# Pairing a minibinder with the N-terminal tail and strand of an enoyl-CoA hydratase

How does a small protein grip a surface made largely of loop? This site on an enoyl-CoA hydratase from leotiomyceta combines a proline-rich N-terminal tail, a short strand and a nearby acidic patch. Prolines offer nonpolar rings but no backbone NH, so a binder must find some of its hydrogen bonds elsewhere.

The target sequence: MANPVFTKPPPPTQHCLLSFPTPEILLVTLNRPKSLNCVNSQGHAELHAVWEWMDAEPLLRVGIITGKGRAFCAGADLKEWNDKNAAHSSGRPAPPSSGFAGLSRRAGKKPVICAANGLAYGGGCEIIINADIVIASKRAAKFALPEVKRGVVALAGGLTRLVRTVGKQRAMEMALTGRVVQVEEAERWGLVNEVVEDGKETDDMDVGERMVVKRAVEVAEEIVANSPDAVIVSREGVKLGWEGVGAEDGSRLLMEGWANRLNQGENLKEGVKAFVEKRRPRWVASKL

The starting minibinder, 89 residues long: MSKWEKIKLEKNIPTTTKSGQVQVYLTEDDIVIVMLRAKGMMTKVASVKFSDLALYSLDKDGALKVEKNGKIAYVKEDEAENTVWVRLD

Modelled complex:
């Protein structure tokens, strides 16, 4: 297996682990398992920097996020929030403009896959709602927006986008009751792309050995096999529709903002030439 | 018994041990980042100031110890500028 080569070293992190299943794939593991991988102010900042670093690194193509231990992510660090209230500070610190864990409002260009190994609640569910692709554990994955039970609100981008994925009535039920949605429901609703069979696994098993991570890596490898430029532009087109831009306006924005750069790029020329020559294309790092 | 390998670091350029199992970076801010390959996956296992490597001499092994999935490596400062020793056990 080739070693990763980066133009800048991976950023410092204390609350997550950075691993590379291949040189092109970043695996981010939330690493506060005793707190069910809740994310505090430092965690938001670290993760924002990680995703920015991934977008800037020429050879990195796809990110995967998962959790260590029994949970994917239980959401915001409520102990941190309560401590700041007691100190009479301005209350809950605002996450970066990229939202919860640097993902729920991320403006980045490279795809991120969630490998949902366990519960994903609150901000953890907002990560799921705003992910590009979700692979989930049959044994342990479950989803909720329980904020209403705590008198708070999921303000990091989940509410306004959940409806785009599951429809109004399901989104209202999740948001207003706070109930747990089981993994089979989530798949049926379209919140989860695929549920993996992992019934013999344990919560303390190595993250890289889990079926949910292995399957996410396989999906990432399929993406890596494709043109970096075409993946970025295709993802942007889907996001425009997802954010509610009208189809004709979105198509025009995609053409005007991205297609000319794509059409003048090396990868488009290589892709067409390789197809005509009946060989595998040889992609270069995206300049987009 | 594993042996120590001497590595001269250049800023932002990764240097990998002969085994391919340990990779070391030195950042612009003099942070040493250690990557360790275990079960086929390279993982960032440490991020410490280069100047703090000498403080790890207070450890039993006189080096920064890193571990992932049972694989263990050690990193310690050399007297030469931007130079470390790495041992994989």
């Amino acid at each position: 297996m080739a070693n990763p080569v980066f133009t800048k070293p991976p950023p410092p992190t204390q609350h997550c682990l950075l691993s590379f299943p291949t040189p092109e794939i970043l695996l981010v593991t939330l690493n506060r398992p005793k707190s069910l991988n809740c994310v505090n102010s430092q965690g938001h900042a670290e993760l924002h920097a990680v995703w920015e670093w991934m977008d800037a690194e020429p050879l990195l193509r796809v990110g995967i996020i998962t959790g260590k231990g029994r949970a994917f992510c239980a959401g915001a660090d409520l102990k941190e929030w309560n401590d700041k209230n007691a100190a009479h500070s301005s209350g809950r610190p605002a996450p970066p403009s990229s939202g919860f864990a640097g993902l729920s409002r991320r403006a980045g260009k490279k795809p991120v896959i969630c490998a949902a190994n366990g519960l994903a609640y609150g901000g953890g569910c907002e990560i799921i709602i705003n992910a590009d692709i979700v692979i989930a554990s049959k044994r342990a994955a479950k989803f909720a927006l329980p904020e209403v039970k705590r008198g708070v609100v999921a303000l990091a981008g989940g509410l306004t986008r959940l409806v785009r994925t599951v429809g109004k009535q399901r989104a209202m039920e999740m948001a207003l009751t706070g109930r747990v949605v089981q993994v089979e429901e989530a798949e049926r609703w379209g919140l989860v792309n695929e549920v993996v069979e992992d019934g013999k696994e344990t919560d303390d098993m190595d993250v890289g050995e889990r079926m949910v991570v292995k399957r996410a890596v396989e999906v990432a490898e399929e993406i890596v096999a494709n043109s970096p430029d075409a993946v970025i532009v295709s993802r942007e087109g889907v996001k425009l529709g997802w954010e509610g831009v009208g189809a004709e306006d979105g198509s025009r924005l995609l053409m005007e903002g991205w297609a000319n750069r794509l059409n003048q790029g090396e990868n488009l020329k290589e892709g067409v030439k390789a197809f005509v020559e009946k060989r595998r294309p040889r992609w270069v790092a995206s300049k987009l | 018994m594993s042996k120590w390998e001497k590595i001269k670091l250049e800023k932002n350029i990764p240097t990998t041990t002969k085994s391919g199992q340990v990779q070391v970076y030195l950042t612009e801010d003099d942070i040493v980042i250690v990557m360790l390959r275990a079960k086929g996956m390279m993982t960032k296992v440490a991020s410490v100031k280069f100047s703090d490597l000498a403080l790890y001499s207070l450890d039993k092994d006189g080096a920064l110890k890193v571990e992932k999935n049972g694989k263990i490596a050690y990193v310690k400062e050399d007297e030469a500028e931007n130079t470390v020793w790495v041992r994989l056990d």

At the start, the binder's fourth strand pairs with the target's strand at Leu18 and Phe20, while its second and third strands meet the tail. Each variant is made from the best design so far and compared with it. All structures and binding effects here are computed, and none is measured.

## The fourth strand and the loop at position 12

Does p.Asn12Val/p.Met41Glu help or harm binding? It is predicted to do great harm, leaving no reliable pose. The binder's loop residue Asn12 only grazes the target's Phe6 and Pro9, whereas Met41, on the fourth strand, rests against the target's Ser19, Phe20, Pro21 and Leu27. A charge on that mostly nonpolar patch is probably costly, though the valine may contribute.

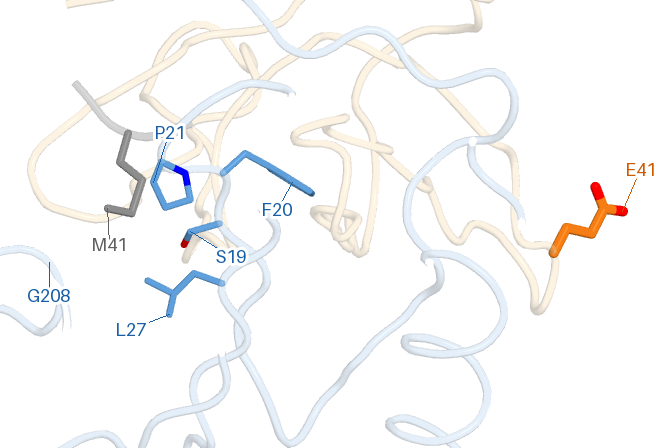
The p.Met41Glu mutation laid onto the earlier pose near Phe20, Pro21 and Leu27, with the old side chain gray, the new one orange and target residues blue. In every panel, a dashed line is a polar contact in that particular model; some don't hold up in repeat predictions, and the text doesn't count them.

Where does p.Asn12Asp stand against the best design so far? It comes out ahead in predicted binding and is carried forward. In place of asparagine's glancing touch, aspartate forms a salt bridge with the target's Lys8 and packs on Pro9. The two side chains are nearly the same size, so the added charge plausibly explains the gain.

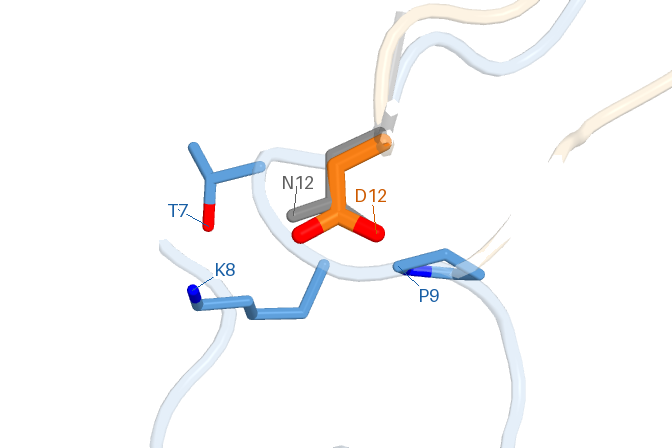
The p.Asn12Asp mutation beside the target's Thr7, Lys8 and Pro9.

Is the p.Thr43Gln variant a stronger binder? No, it is predicted to be weaker. On the fourth strand, Thr43 hydrogen-bonds to the target's Ser19; glutamine still touches that serine but loses the bond, perhaps because it reaches too far. The binder's Met41 also shifts from Ser19 toward Phe20, and its Lys39 loses a salt bridge with the target's Glu209.

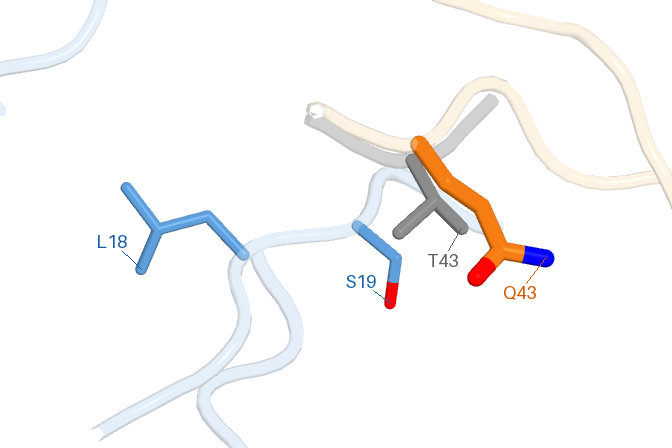
The p.Thr43Gln mutation beside the target's Leu18 and Ser19.

If p.Met42Ser were made, would binding suffer? Yes, severely in the prediction, which finds no dependable complex. The binder's Met42 pairs its backbone with the target's Phe20 and lays its side chain on Asn3 and Pro4. Serine could make the same backbone bond, so the likely loss is the packing that holds the tail.

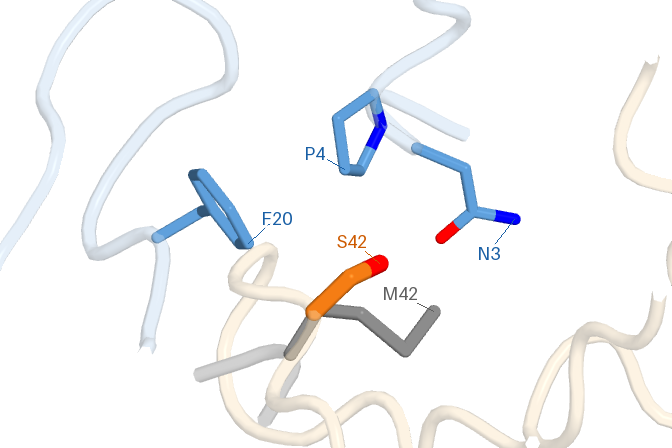
The p.Met42Ser mutation laid onto the earlier pose near the target's Asn3, Pro4 and Phe20.

Does p.Asp12Tyr/p.Met41Leu improve the fit to the target? No, modelled binding worsens sharply, with no clear placement for the binder. Tyrosine gives up the charge that pairs with the target's Lys8. Leucine stays nonpolar, but its branch may suit the target's Pro21 and Leu27 less well than flexible methionine. Either mutation could be responsible.

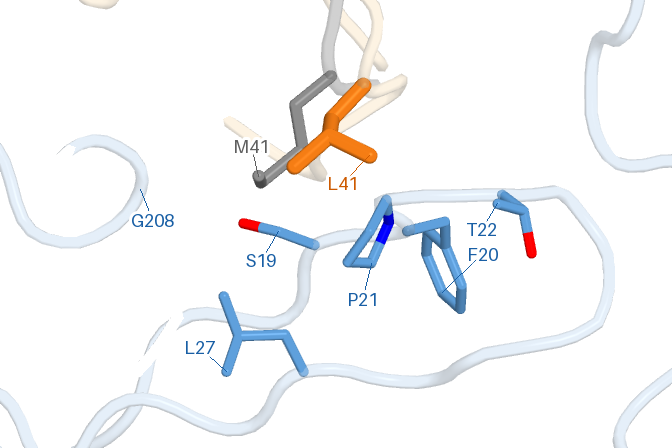
The p.Met41Leu mutation laid onto the earlier pose near the target's Phe20, Pro21 and Leu27.

## Around the target's prolines and Phe20

Does p.Met35Glu/p.Lys39Glu help or harm? It does heavy harm to predicted binding, and no convincing pose remains. Met35, on the binder's third strand, packs on the target's Pro10 and Phe20, while the loop residue Lys39 pairs with the target's Glu209. One glutamate would sit against nonpolar rings and the other would face a like charge, both plausible penalties.

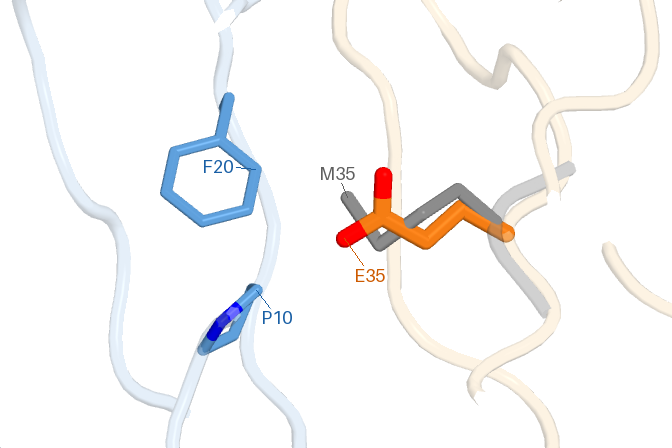
The p.Met35Glu mutation laid onto the earlier pose near the target's Pro10 and Phe20.

Where does p.Thr27Ile leave the design? It falls far behind in the prediction, without a trustworthy complex. Thr27, on the binder's second strand, packs on the target's Pro9. Isoleucine might seem a natural partner for proline, but it is larger and lacks the hydroxyl, so the space may be tight or need some polarity.

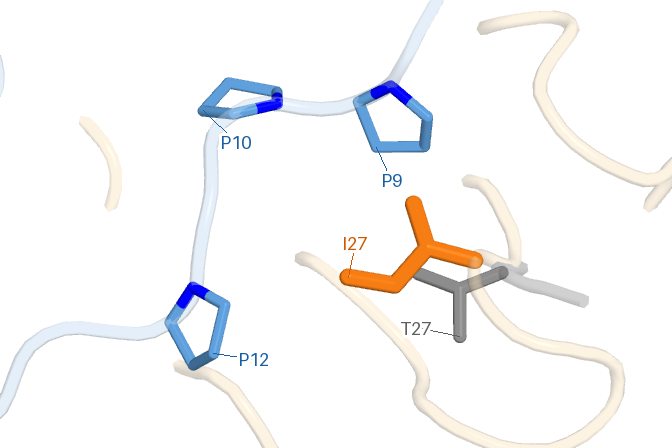
The p.Thr27Ile mutation laid onto the earlier pose near the target's Pro9, Pro10 and Pro12.

Does p.Met42Tyr make a stronger binder? No, it is predicted to be much weaker, and its pose is uncertain. A rigid ring replaces the methionine lying on the target's Asn3 and Pro4. Since small serine also fares badly, this position seems to need methionine's particular length and flexibility.

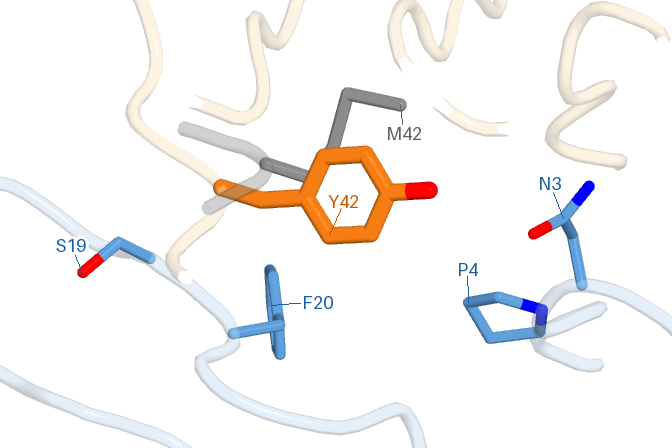
The p.Met42Tyr mutation beside the target's Asn3, Pro4, Ser19 and Phe20.

Would binding suffer with p.Asp12Gly/p.Met41Leu? Yes, the computed loss is large, and the binder finds no settled position. Glycine removes the side chain that meets the target's Lys8 and Pro9, and leucine again replaces methionine against Pro21 and Leu27. Both leucine variants also lose Asp12, so leucine's own effect remains unknown.

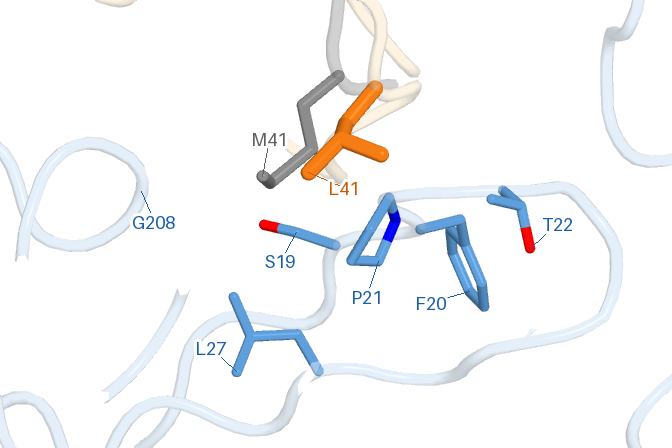
The p.Met41Leu mutation laid onto the earlier pose near the target's Ser19, Pro21 and Leu27.

Does p.Thr27Gln/p.Met41Ser make the surfaces more complementary? No, predicted binding is far worse, with no credible pose. Glutamine puts a longer side chain against the target's Pro9, and serine is probably too short to cover Pro21 and Leu27. Crowding at one spot and a gap at the other could both matter.

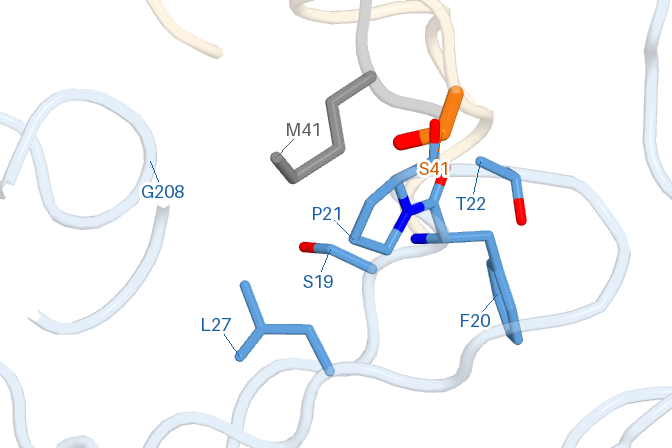
The p.Met41Ser mutation laid onto the earlier pose near the target's Phe20, Pro21 and Leu27.

Does p.Tyr25Trp/p.Ala38Ser help or harm? It helps predicted binding, and both mutations are kept. On the second strand, Tyr25 packs on the target's Pro9 and Pro10 and hydrogen-bonds to the backbone of Phe6. Tryptophan gives up that bond but spreads across Phe6, Lys8 and both prolines, whose rings generally stack well on aromatic faces.

The binder's Lys68 also gains a salt bridge with the target's Asp206, while Asp12 loses its bridge to Lys8. Position 38, on the third strand, has no lasting contact before or after, making tryptophan the likelier cause, although it is not tested alone.

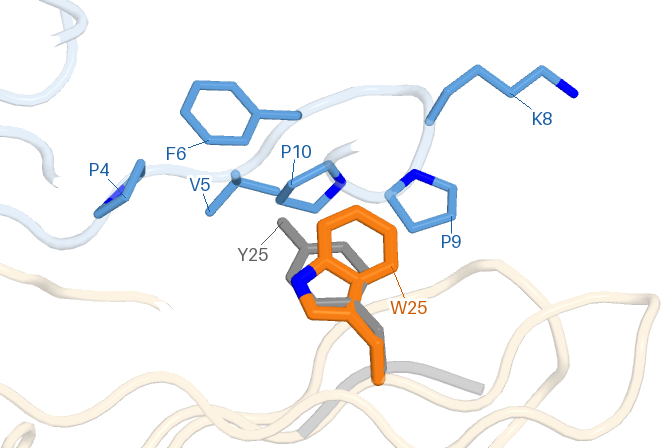
The p.Tyr25Trp mutation beside the target's Phe6, Lys8, Pro9 and Pro10.

Where does p.Trp25Tyr/p.Arg37Lys stand? It is modelled as binding far less well. Tyrosine restores the bond to the target's Phe6 but covers less of the tail. On the third strand, Arg37 packs on the target's Met1 and hydrogen-bonds to Asn3 and the backbone of Ala2; lysine keeps only the Asn3 bond.

The binder's Asp12 regains its salt bridge and Pro14 touches the target's Val5, while Lys68 loses Asp206. Both mutations loosen the hold on the tail, which may explain the drop.

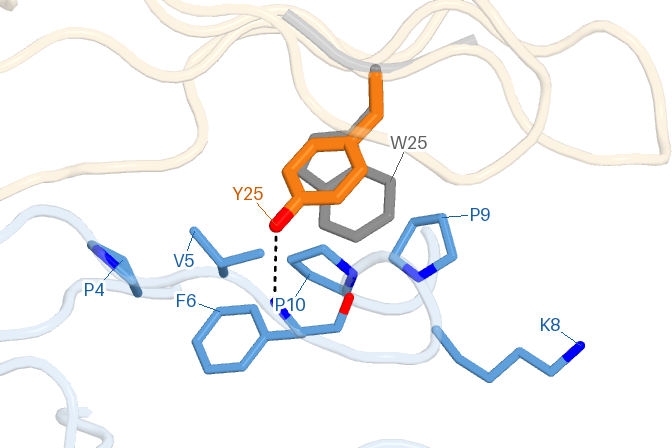
The p.Trp25Tyr mutation beside the target's Phe6, Lys8, Pro9 and Pro10.

## The outer surface and the strand contacts

Is p.Glu77Arg/p.Asn82Gly a stronger binder? Yes, it is predicted to be stronger and becomes the best design so far. Neither position 77, on the binder's sixth strand, nor position 82, in a loop, holds a steady target contact before or after. The binder's Pro14 gains packing on the target's Val5, but the contacts do not really explain the improvement.

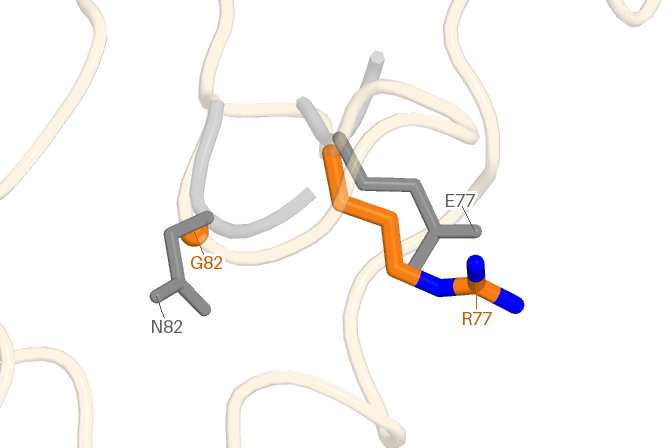
The p.Glu77Arg/p.Asn82Gly mutations, with no target residue close enough to draw.

If p.Met41Phe/p.Lys44Trp were made, would binding suffer? Yes, the expected loss is large. Phenylalanine keeps the target's Pro21 and Leu27 and reaches Gly208, but leaves Ser19 and Phe20. On the same strand, Lys44 hydrogen-bonds to the target's Thr13 and the backbone of Pro11. Tryptophan trades these bonds for packing on Pro10 through Pro12 and Leu18, while keeping the backbone pairing with Leu18.

The binder's Thr43 also loses its bond to Ser19. The added bulk apparently cannot make up for the lost contacts.

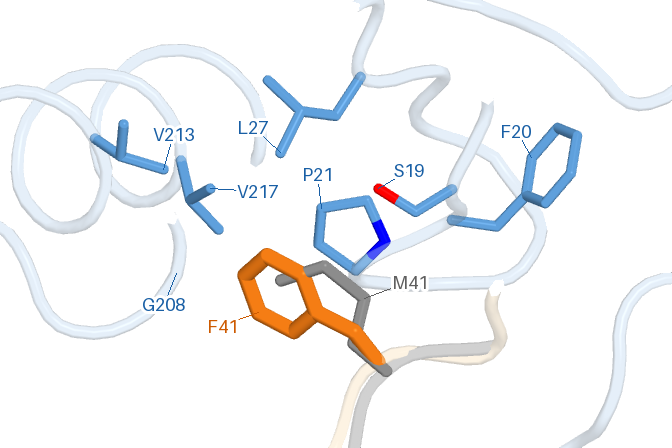
The p.Met41Phe mutation beside the target's Phe20, Pro21, Leu27 and Gly208.

Does p.Gln23Val/p.Lys68Glu improve the match? No, computed binding worsens greatly. Gln23, on the second strand, hydrogen-bonds to the backbone of the target's Pro4, whereas valine merely packs on Asn3. Reversing the charge of Lys68, on the fifth strand, removes its salt bridge with the target's Asp206.

The binder's Lys39 takes up Asp206, Thr16 bonds to the target's Asn3 and Ile33 touches Pro9, while Pro14 leaves Val5. These rearrangements seem not to compensate.

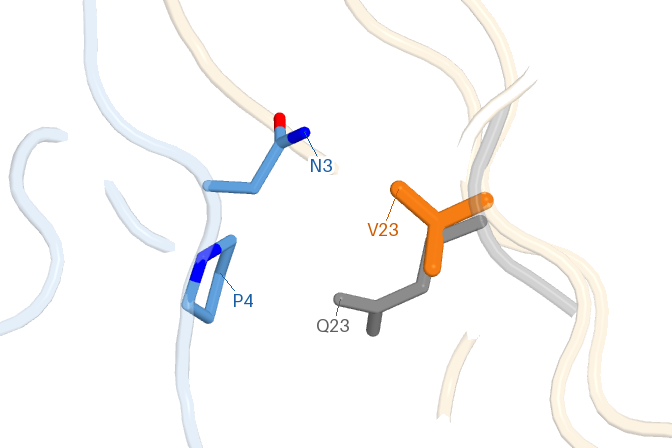
The p.Gln23Val mutation beside the target's Asn3 and Pro4.

Does p.Met42Arg/p.Lys44Tyr help or harm? It harms predicted binding badly, leaving no well-defined complex. Arginine brings charge where methionine packs on the target's Asn3 and Pro4, and tyrosine removes the amine that reaches Pro11 and Thr13. Both positions also pair with the target's strand, so that pairing may be disturbed.

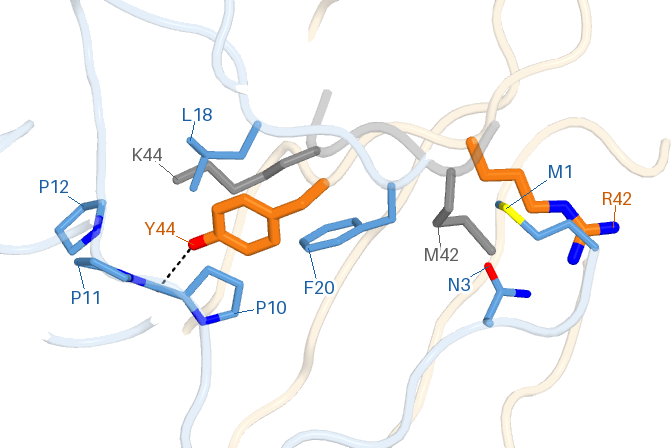
The p.Met42Arg/p.Lys44Tyr mutations laid onto the earlier pose near the target's Asn3, Pro11, Leu18 and Phe20.

Where does p.Met35Trp/p.Lys44Met stand? It is far behind in predicted binding, with no reliable pose. Tryptophan may crowd the target's Phe20, which Met35 touches. Methionine has roughly lysine's reach but cannot donate its hydrogen bonds to the target's Pro11 and Thr13. Their separate effects are unknown.

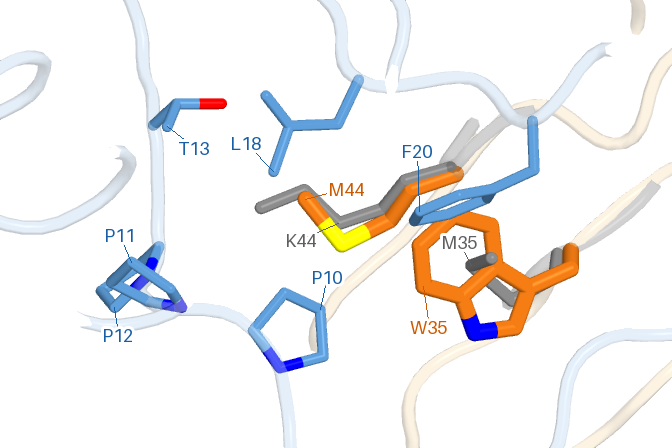
The p.Met35Trp/p.Lys44Met mutations laid onto the earlier pose near the target's Pro11, Thr13 and Phe20.

## What this target wants

The best design overall carries p.Asn12Asp/p.Tyr25Trp/p.Ala38Ser/p.Glu77Arg/p.Asn82Gly. It is predicted to bind far better than the starting design, and its interface is modelled with confidence.

Its sequence: MSKWEKIKLEKDIPTTTKSGQVQVWLTEDDIVIVMLRSKGMMTKVASVKFSDLALYSLDKDGALKVEKNGKIAYVKRDEAEGTVWVRLD

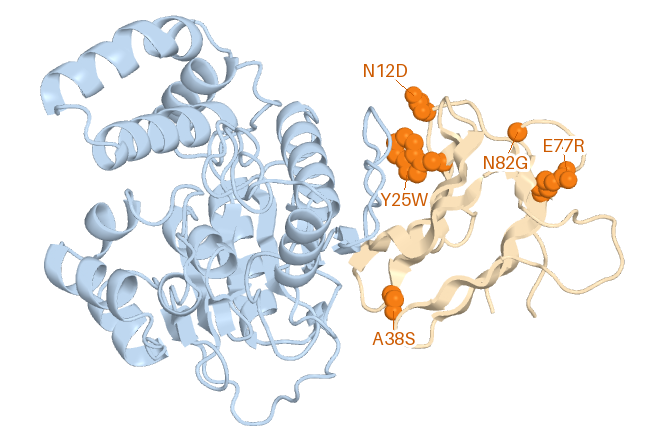
The final complex, with the target pale blue, the binder pale orange and side chains that differ from the start as orange spheres.

The predictions favor keeping the binder's fourth strand intact: flexible methionines at 41 and 42, a short hydroxyl at 43 for the target's Ser19, and lysine at 44 for Pro11 and Thr13. Single mutations support this at 42 and 43, while the evidence at 41 and 44 comes from pairs.

Along the target's tail, they favor a broad aromatic ring at binder position 25, compact threonine at 27 and aspartate at 12, although the aspartate's salt bridge is absent from the final model. Gln23 and Arg37 supply hydrogen bonds to the tail, Met35 covers the target's Phe20, and Lys68 and Asn69 meet its Asp206. Ser38, Arg77 and Gly82 come with predicted gains but have no clear interface role.

The predictions argue against placing acids on the nonpolar patches or opposite the target's Asp206 and Glu209, enlarging side chains in close-fitting positions such as 27 and 42, and trading away the hydrogen bonds made by binder residues 23, 37, 43 and 44.